The target is a SAM domain-containing protein from Euteleostomi.

Target sequence: MKVTMETKTNDSAEVKSPAENGQTLDTVHWSVSDVACYFRGRGFEVEANAFQDQEIDGKSLLLMTRNDVLTGMKIKLGPALKIYEYHIKPFQARHLNNAA

Starting minibinder: SSPAESRLLRAVKRAIEQIIEAIDEEDRDLKQFFRQLAEMDDDELASEIADLEESDPDILLRMLKSAVPDEDLIERFISVIRELKKVIKEEESQ

Here is the predicted structure of the unmutated complex.
């Protein structure tokens, strides 16, 4: 008999609470691979490779300064501007709001 | 490269120096970014500007508006960036 009794109490996955969405948008637990996958999905393939090569995980995203992104990652200026302004800065702001 | 490109590269670097002086000394991160731009050789800077997408200078404008009160300086900088990109693009298509 197959008795794979998983913990079923958390199986109400169809309920999308704001806290769950806030946690999934918070990068604090993202692995290096998760960070690279996120940026590839947004069309930043070269830049995702750079982030992966420097072992940038989700905690690192929350700690990077503007200059770390714009000059420290060795990526082209245009993509770096977009990555900082449209992704990293919002992640940092959202994380700060969740901690408040 | 061309005399127009060289003139515009000098204008960009001159505007960067003015921006560095206009940024508050406490904003060391932003000052350091612009110092690194100013220290690029001409070919490297021209390559970075040529590769900017149409909307990328607007991101720079937004960053500077929060840190530099002189709006005319910012607008001149963005204008020279756009003009240099246009000149490089036209020369590459010849």

All structures and binding effects here are predictions drawn from computer-modelled interfaces, not measurements.

Problem: The first round makes S47Q and L60Y in the binder. Ser47, in helix 3, hydrogen-bonds to the target's Lys76, and Leu60, in helix 4, rests against the target's Leu81. Is the binder predicted to bind better?

Solution: No, far worse. The model finds no reliable placement for it. Tyrosine may be too bulky and polar for this hydrophobic spot, but glutamine could also be responsible.

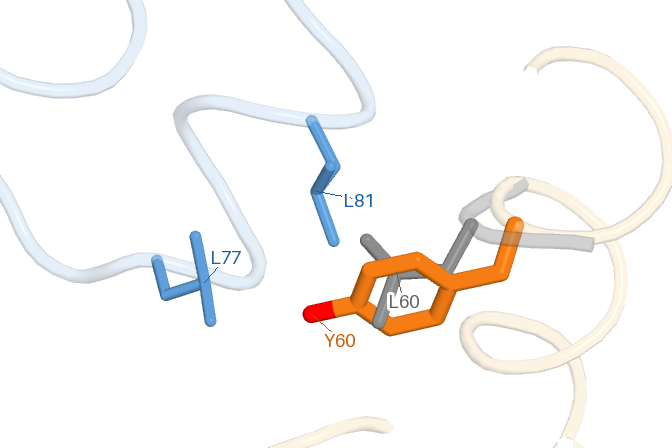
L60Y beside the target's Leu77 and Leu81, with the old side chain gray, the new one orange and target residues blue. Throughout, dashed lines are the polar contacts of just the one model drawn; the text goes by what most predictions agree on, which may be fewer bonds.

Problem: Binder Gln32, in helix 2, only grazes the target's Asn67, while Glu53, in a loop, forms a salt bridge with the target's Lys82. How do Q32T and E53W affect predicted recognition?

Solution: Recognition suffers badly, and the bound arrangement is uncertain. Tryptophan cannot pair with lysine as a carboxylate does, and threonine is a poor helix former, so either could contribute.

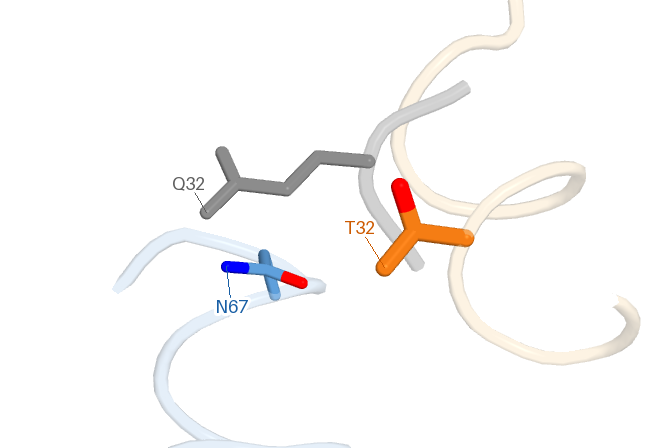
Q32T near the target's Asn67.

Problem: In binder helix 3, Glu48 and Asp51 both lie against the target's Lys76 and form salt bridges with it. Glu48 also touches target Leu77 and hydrogen-bonds to its backbone. With E48W and D51N, is predicted binding increased, decreased or unchanged?

Solution: Greatly decreased, with no dependable pose. Both negative charges are gone, and a large ring may fit poorly so near the target's backbone.

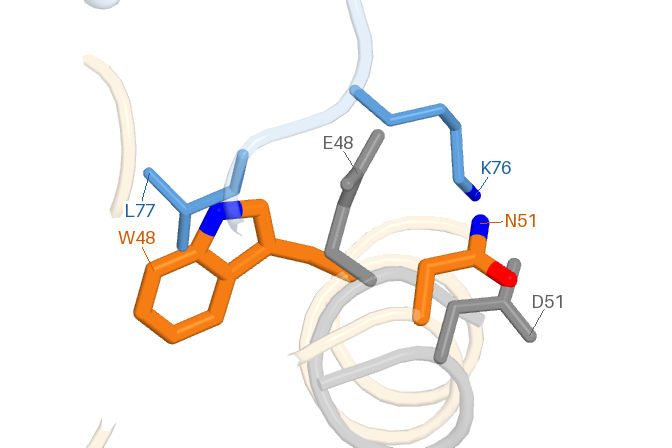
E48W and D51N by the target's Lys76 and Leu77, with the variant overlaid on the earlier design's pose.

Problem: Binder Leu37, in helix 2, brushes the target's Leu77, and Ser47 hydrogen-bonds to target Lys76. Do L37F and S47N impair predicted binding?

Solution: Yes, severely. Phe37 does settle against Leu77, but Asn47 holds no lasting contact. Binder Glu48 loses Lys76, and binder Asp29 loses its salt bridge with target Arg66. The added packing may come at the price of shifting the binder.

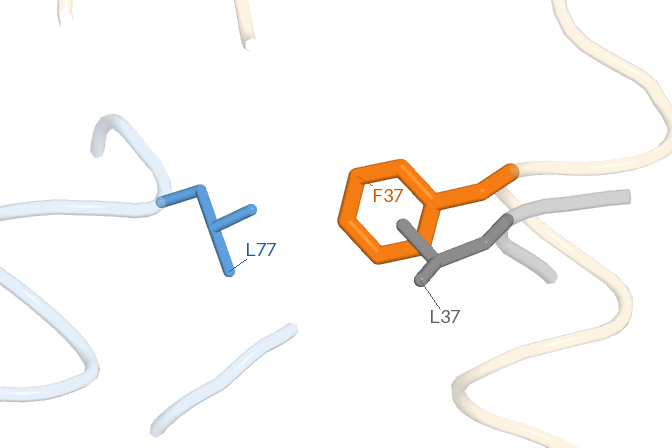
L37F next to the target's Leu77.

Problem: Binder Phe33, in helix 2, covers the target's Leu70, Thr71 and Leu77, and Glu53 pairs with target Lys82. Is the F33A, E53M variant expected to bind worse?

Solution: Yes, much worse, and it cannot be placed with confidence. The likely cost is removing a hydrophobic ring and a salt bridge with nothing to compensate.

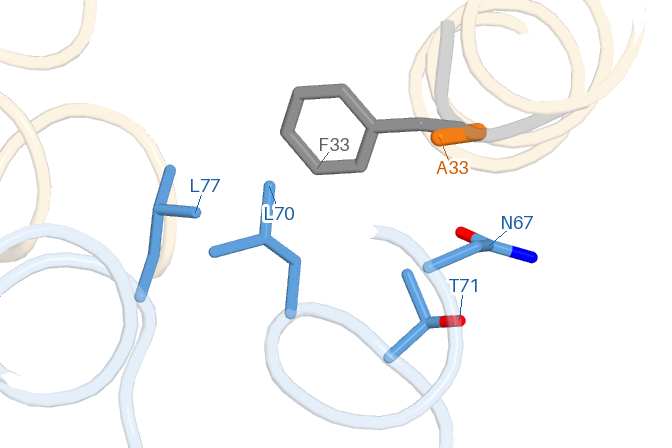
F33A facing the target's Asn67, Leu70, Thr71 and Leu77, with the variant superimposed on the earlier pose.

Problem: Binder Gln36, in helix 2, hydrogen-bonds to the target's Asn67 and Thr71 and leans on the latter. Glu48 engages target Lys76 and Leu77. Do Q36H and E48N give better predicted binding?

Solution: Yes, better, and both are carried forward in the best design so far. His36 keeps only the packing on Thr71. Asn48 gives up Lys76 but still touches Leu77 and bonds to its backbone, which suggests that a compact polar group suffices there. Elsewhere, binder Met63 loses target Leu81 and Tyr84, and binder Asp29 loses its bond to the target's Asn67 backbone. The contacts alone do not explain the gain.

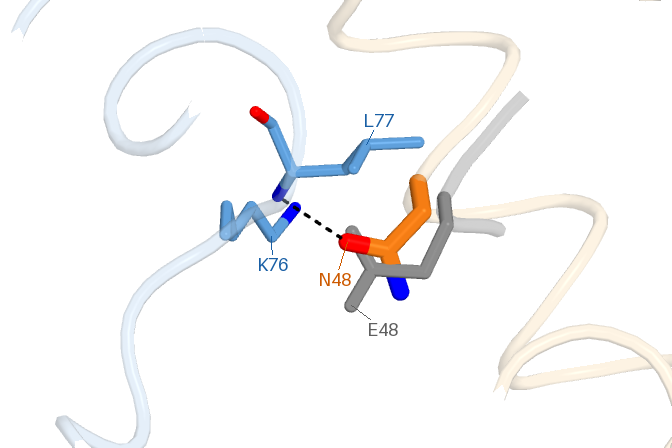
E48N beside the target's Lys76 and Leu77.

Problem: Binder His36 sits on the target's Thr71, and Leu60 on the target's Leu81. What do H36Q and L60V do to predicted recognition?

Solution: Recognition suffers. Gln36 recovers its hydrogen bonds to target Asn67 and Thr71, binder Asp29 and Gln32 gain contacts, and Val60 still reaches Leu81. More contacts need not mean a better interface. Valine may fill the space less well, or histidine may be missed.

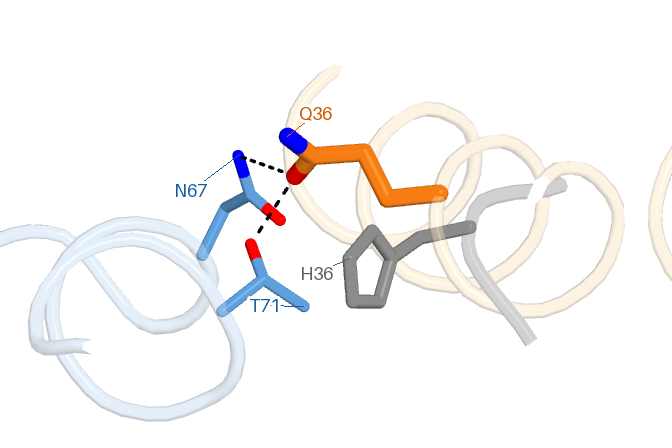
H36Q with the target's Asn67 and Thr71.

Problem: Binder Leu30, in helix 2, lies along the target's Arg66, and Glu53 pairs with target Lys82. How would you classify predicted binding after L30F and E53Q?

Solution: Essentially unchanged, so neither is kept. Phe30 still lies on Arg66, and Gln53 hydrogen-bonds to Lys82, suggesting that a neutral polar partner can serve this lysine. Binder Met63 regains target Leu81 and Tyr84, while binder Asp27 loses a salt bridge with Arg66.

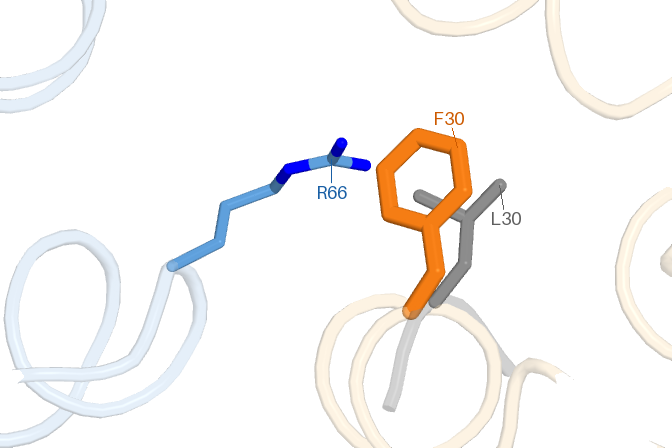
L30F against the target's Arg66.

Problem: Binder Asn48 touches the target's Leu77 and bonds to its backbone, while Asp51 rests on target Lys76. Is modelled binding impaired by N48I and D51W?

Solution: Yes, heavily, and no convincing complex emerges. Isoleucine's side chain cannot make that hydrogen bond, and tryptophan may crowd the target's surface near Lys76.

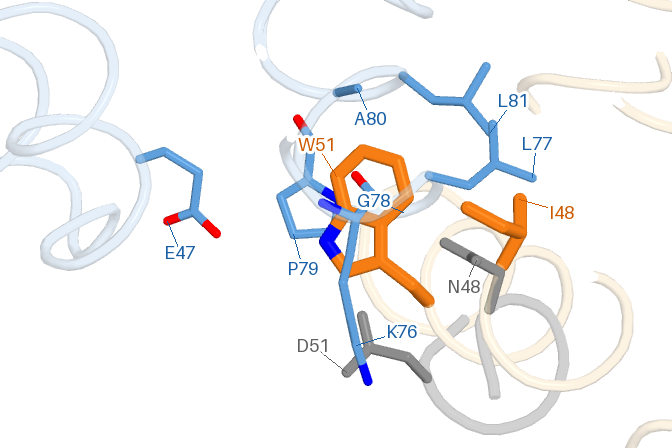
D51W and N48I near the target's Glu47 and its stretch from Lys76 to Leu81, with the variant overlaid on the earlier pose.

Problem: Binder Leu30 contacts the target's Arg66. Arg62, in helix 4, forms a salt bridge with target Glu85 and a hydrogen bond with target Tyr86. Is the L30R, R62Q variant predicted to bind worse?

Solution: Yes, worse. Arg30 still packs against Arg66 but brings like charges together, and binder Asp27 loses its bridge to that arginine. Gln62 makes no persistent contact. Both changes plausibly weaken the charge matching.

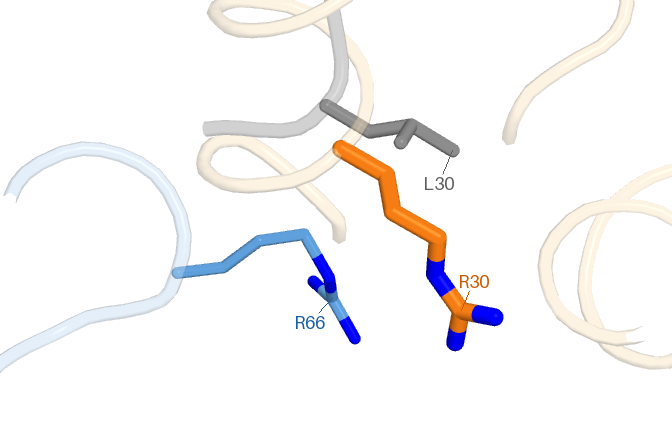
L30R alongside the target's Arg66.

Problem: Binder Asn48 holds the backbone of the target's Leu77, and Arg62 holds target Glu85 and Tyr86. Do N48W and R62S improve predicted binding?

Solution: No, it is far worse, with no trustworthy pose. Serine is short and uncharged, a poor stand-in for arginine. Tryptophan at 48 again accompanies a large loss, though neither round tests it alone.

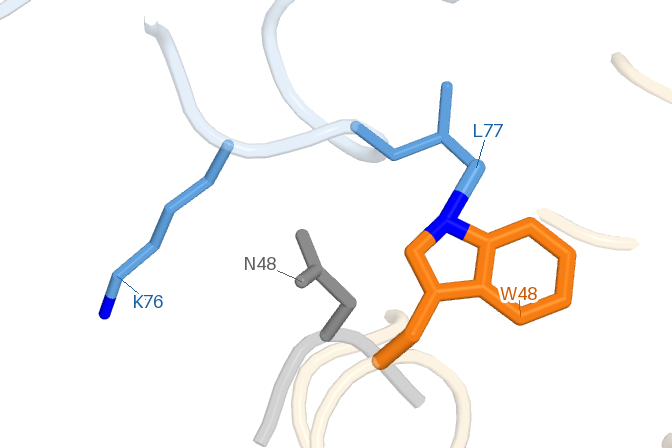
N48W by the target's Lys76 and Leu77.

Problem: Binder His36 rests on the target's Thr71, and Asp56, in helix 4, forms a salt bridge with target Lys82. Can you work out the effect of H36Y and D56Q on predicted recognition?

Solution: Recognition suffers greatly. Tyr36 stays on Thr71, while Gln56 turns to target Gly78, touching it and bonding to its backbone. Binder Ile59 loses Lys82, and binder Arg62 loses its bridge with target Glu85. Asp56 may help hold helix 4 in position, though the larger ring at 36 could also matter.

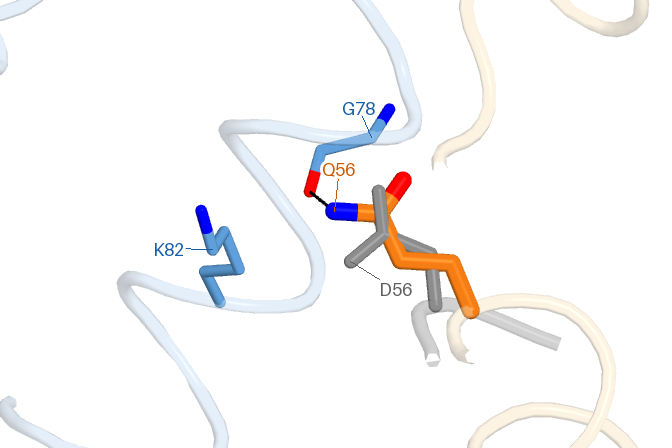
D56Q with the target's Gly78 and Lys82.

Problem: In binder helix 2, Asp29 touches the target's Asn67 and shares a backbone hydrogen bond with it, while Gln32 just skims it. Do D29K and Q32L raise predicted binding, lower it or leave it unchanged?

Solution: They lower it sharply. Lys29 keeps the hydrogen bond but not the packing, and Leu32 adds little contact. Binder Asp27 loses its bridge with target Arg66. A positive charge is probably unwelcome near that arginine.

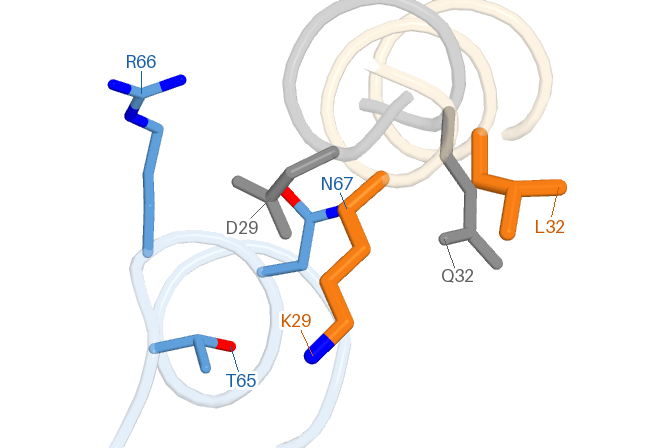
D29K and Q32L near the target's Thr65, Arg66 and Asn67.

Problem: Binder His36 touches the target's Thr71, and Met63, in helix 4, lies against target Arg66 and Leu70. Do H36Q and M63V impair computed binding?

Solution: Yes, drastically, leaving the binder's position unresolved. H36Q accompanied a milder loss earlier, so suspicion falls on valine, which may be too short to reach this largely hydrophobic patch.

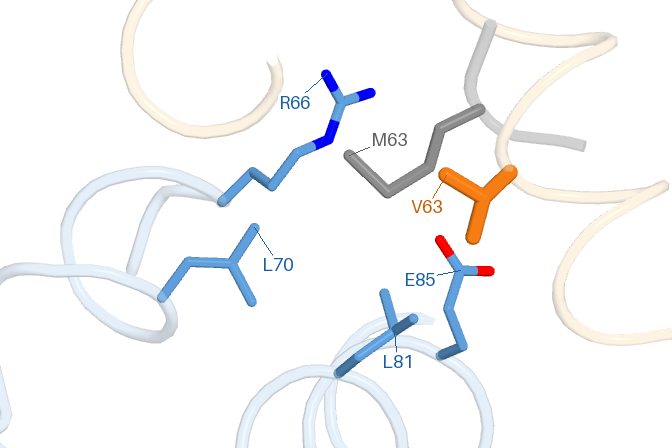
M63V facing the target's Arg66, Leu70, Leu81 and Glu85.

Problem: Binder Ser47 hydrogen-bonds to the target's Lys76, and Asp51 leans on the same lysine. Is the S47G, D51N variant expected to bind worse?

Solution: No, about equally, and the best design so far stands. Gly47 hardly reaches Lys76, Asn51 keeps the packing, and binder Leu30 slips off target Arg66. Neither the serine's bond nor the aspartate's charge seems essential here. That points toward tryptophan as the trouble in the earlier E48W, D51N pair, although the background differs.

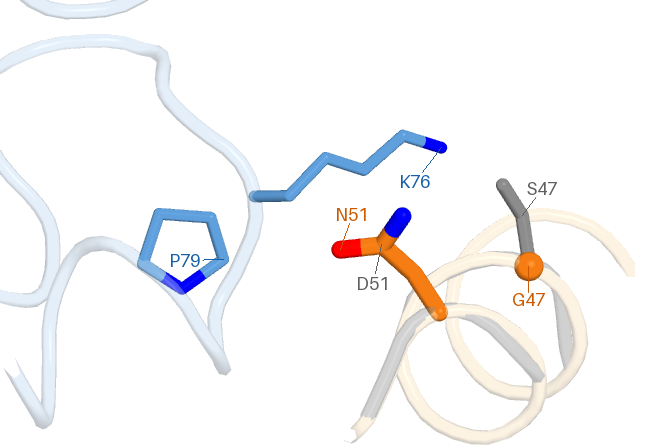
D51N and S47G near the target's Lys76 and Pro79, with the old binder overlaid on the new pose.

Problem: Binder Phe33 covers the target's Leu70, Thr71 and Leu77, and Met63 touches target Arg66 and Leu70. Does the modelled binder bind better with F33S and M63W?

Solution: Yes, better, and both substitutions join the best design so far. Ser33 gives up the ring's packing and hydrogen-bonds to the backbone of target Asn67. Trp63 spreads across target Arg66, Leu70, Leu81, Tyr84 and Glu85, and hydrogen-bonds to Glu85. Binder Asp29 gains contacts with Arg66 and Asn67, while binder Asp27 loses its bridge to Arg66.

Tryptophan suits such a site because it combines a broad nonpolar face with a hydrogen-bond donor. Phe33 and Met63 both touched Leu70, so shrinking one may make room for enlarging the other. That would fit the loss with F33A, where nothing grew to compensate, but neither substitution is tested alone.

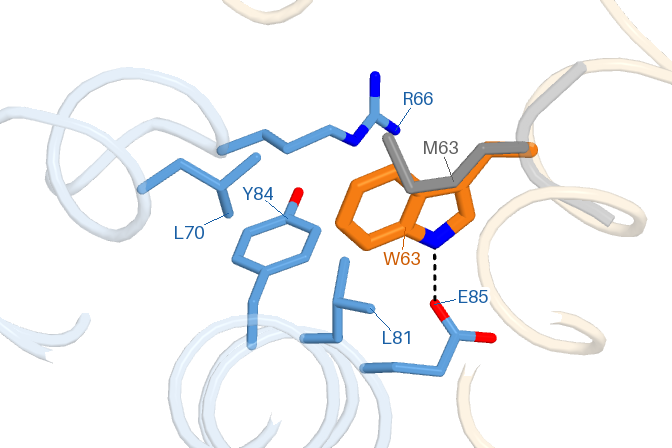
M63W among the target's Arg66, Leu70, Leu81, Tyr84 and Glu85.

Problem: Binder Glu39, in helix 2, and Ile88, in helix 5, have no lasting contact with the target. How do E39S and I88A affect predicted recognition?

Solution: Recognition suffers severely, and no reliable pose is found. Interface contacts cannot account for this. The substitutions may instead unsettle the binder's own fold.

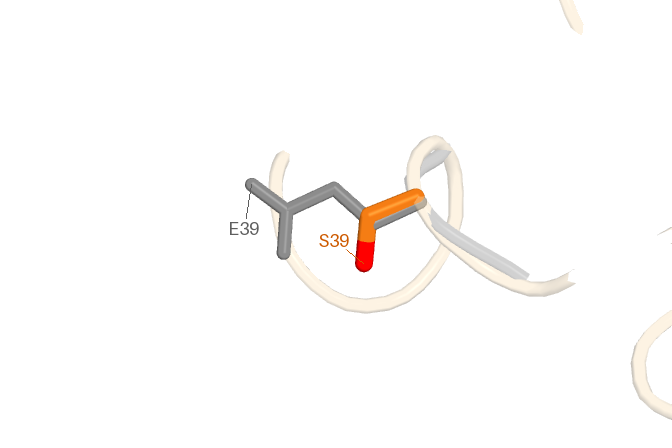
E39S, with the variant overlaid on the earlier pose and no target residue close enough to draw.

The best design overall carries F33S, Q36H, E48N and M63W. It is predicted to bind better than the starting design, with a confidently modelled interface.

Final sequence: SSPAESRLLRAVKRAIEQIIEAIDEEDRDLKQSFRHLAEMDDDELASNIADLEESDPDILLRWLKSAVPDEDLIERFISVIRELKKVIKEEESQ

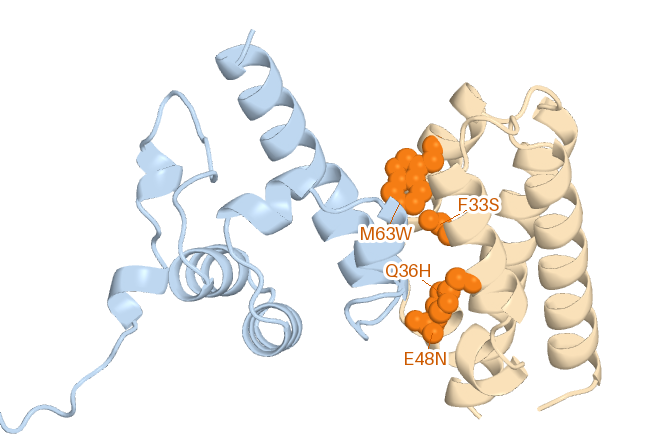
The whole final complex, with the target pale blue, the binder pale orange and side chains that differ from the start as orange spheres.

What, then, does this target want? The predictions favor hydrophobic cover for its Leu70, Leu77 and Leu81, supplied by the binder's Trp63, Ile59, Leu60, Leu52 and Leu37. The large ring at binder position 63 is favored together with a small serine at 33. Histidine at 36 suits the target's Thr71, and a compact hydrogen-bonding side chain at 48 suits the backbone of its Leu77.

Around that center, they favor matching charges: binder Asp29 for target Arg66, Asp56 for target Lys82, and Arg62 for target Glu85. Binder position 53 needs a polar partner for Lys82, either glutamate or glutamine. Position 30 accepts leucine or phenylalanine, and salt bridges to target Lys76 appear dispensable.

Since every substitution comes paired with another, the cautions are inferences. The predictions weigh against positive charges near the target's Arg66, bulky or nonpolar replacements at binder positions 48, 51 and 53, longer side chains at 47, and valine at 60 or 63. They also discourage trimming binder residues merely because they do not touch the target.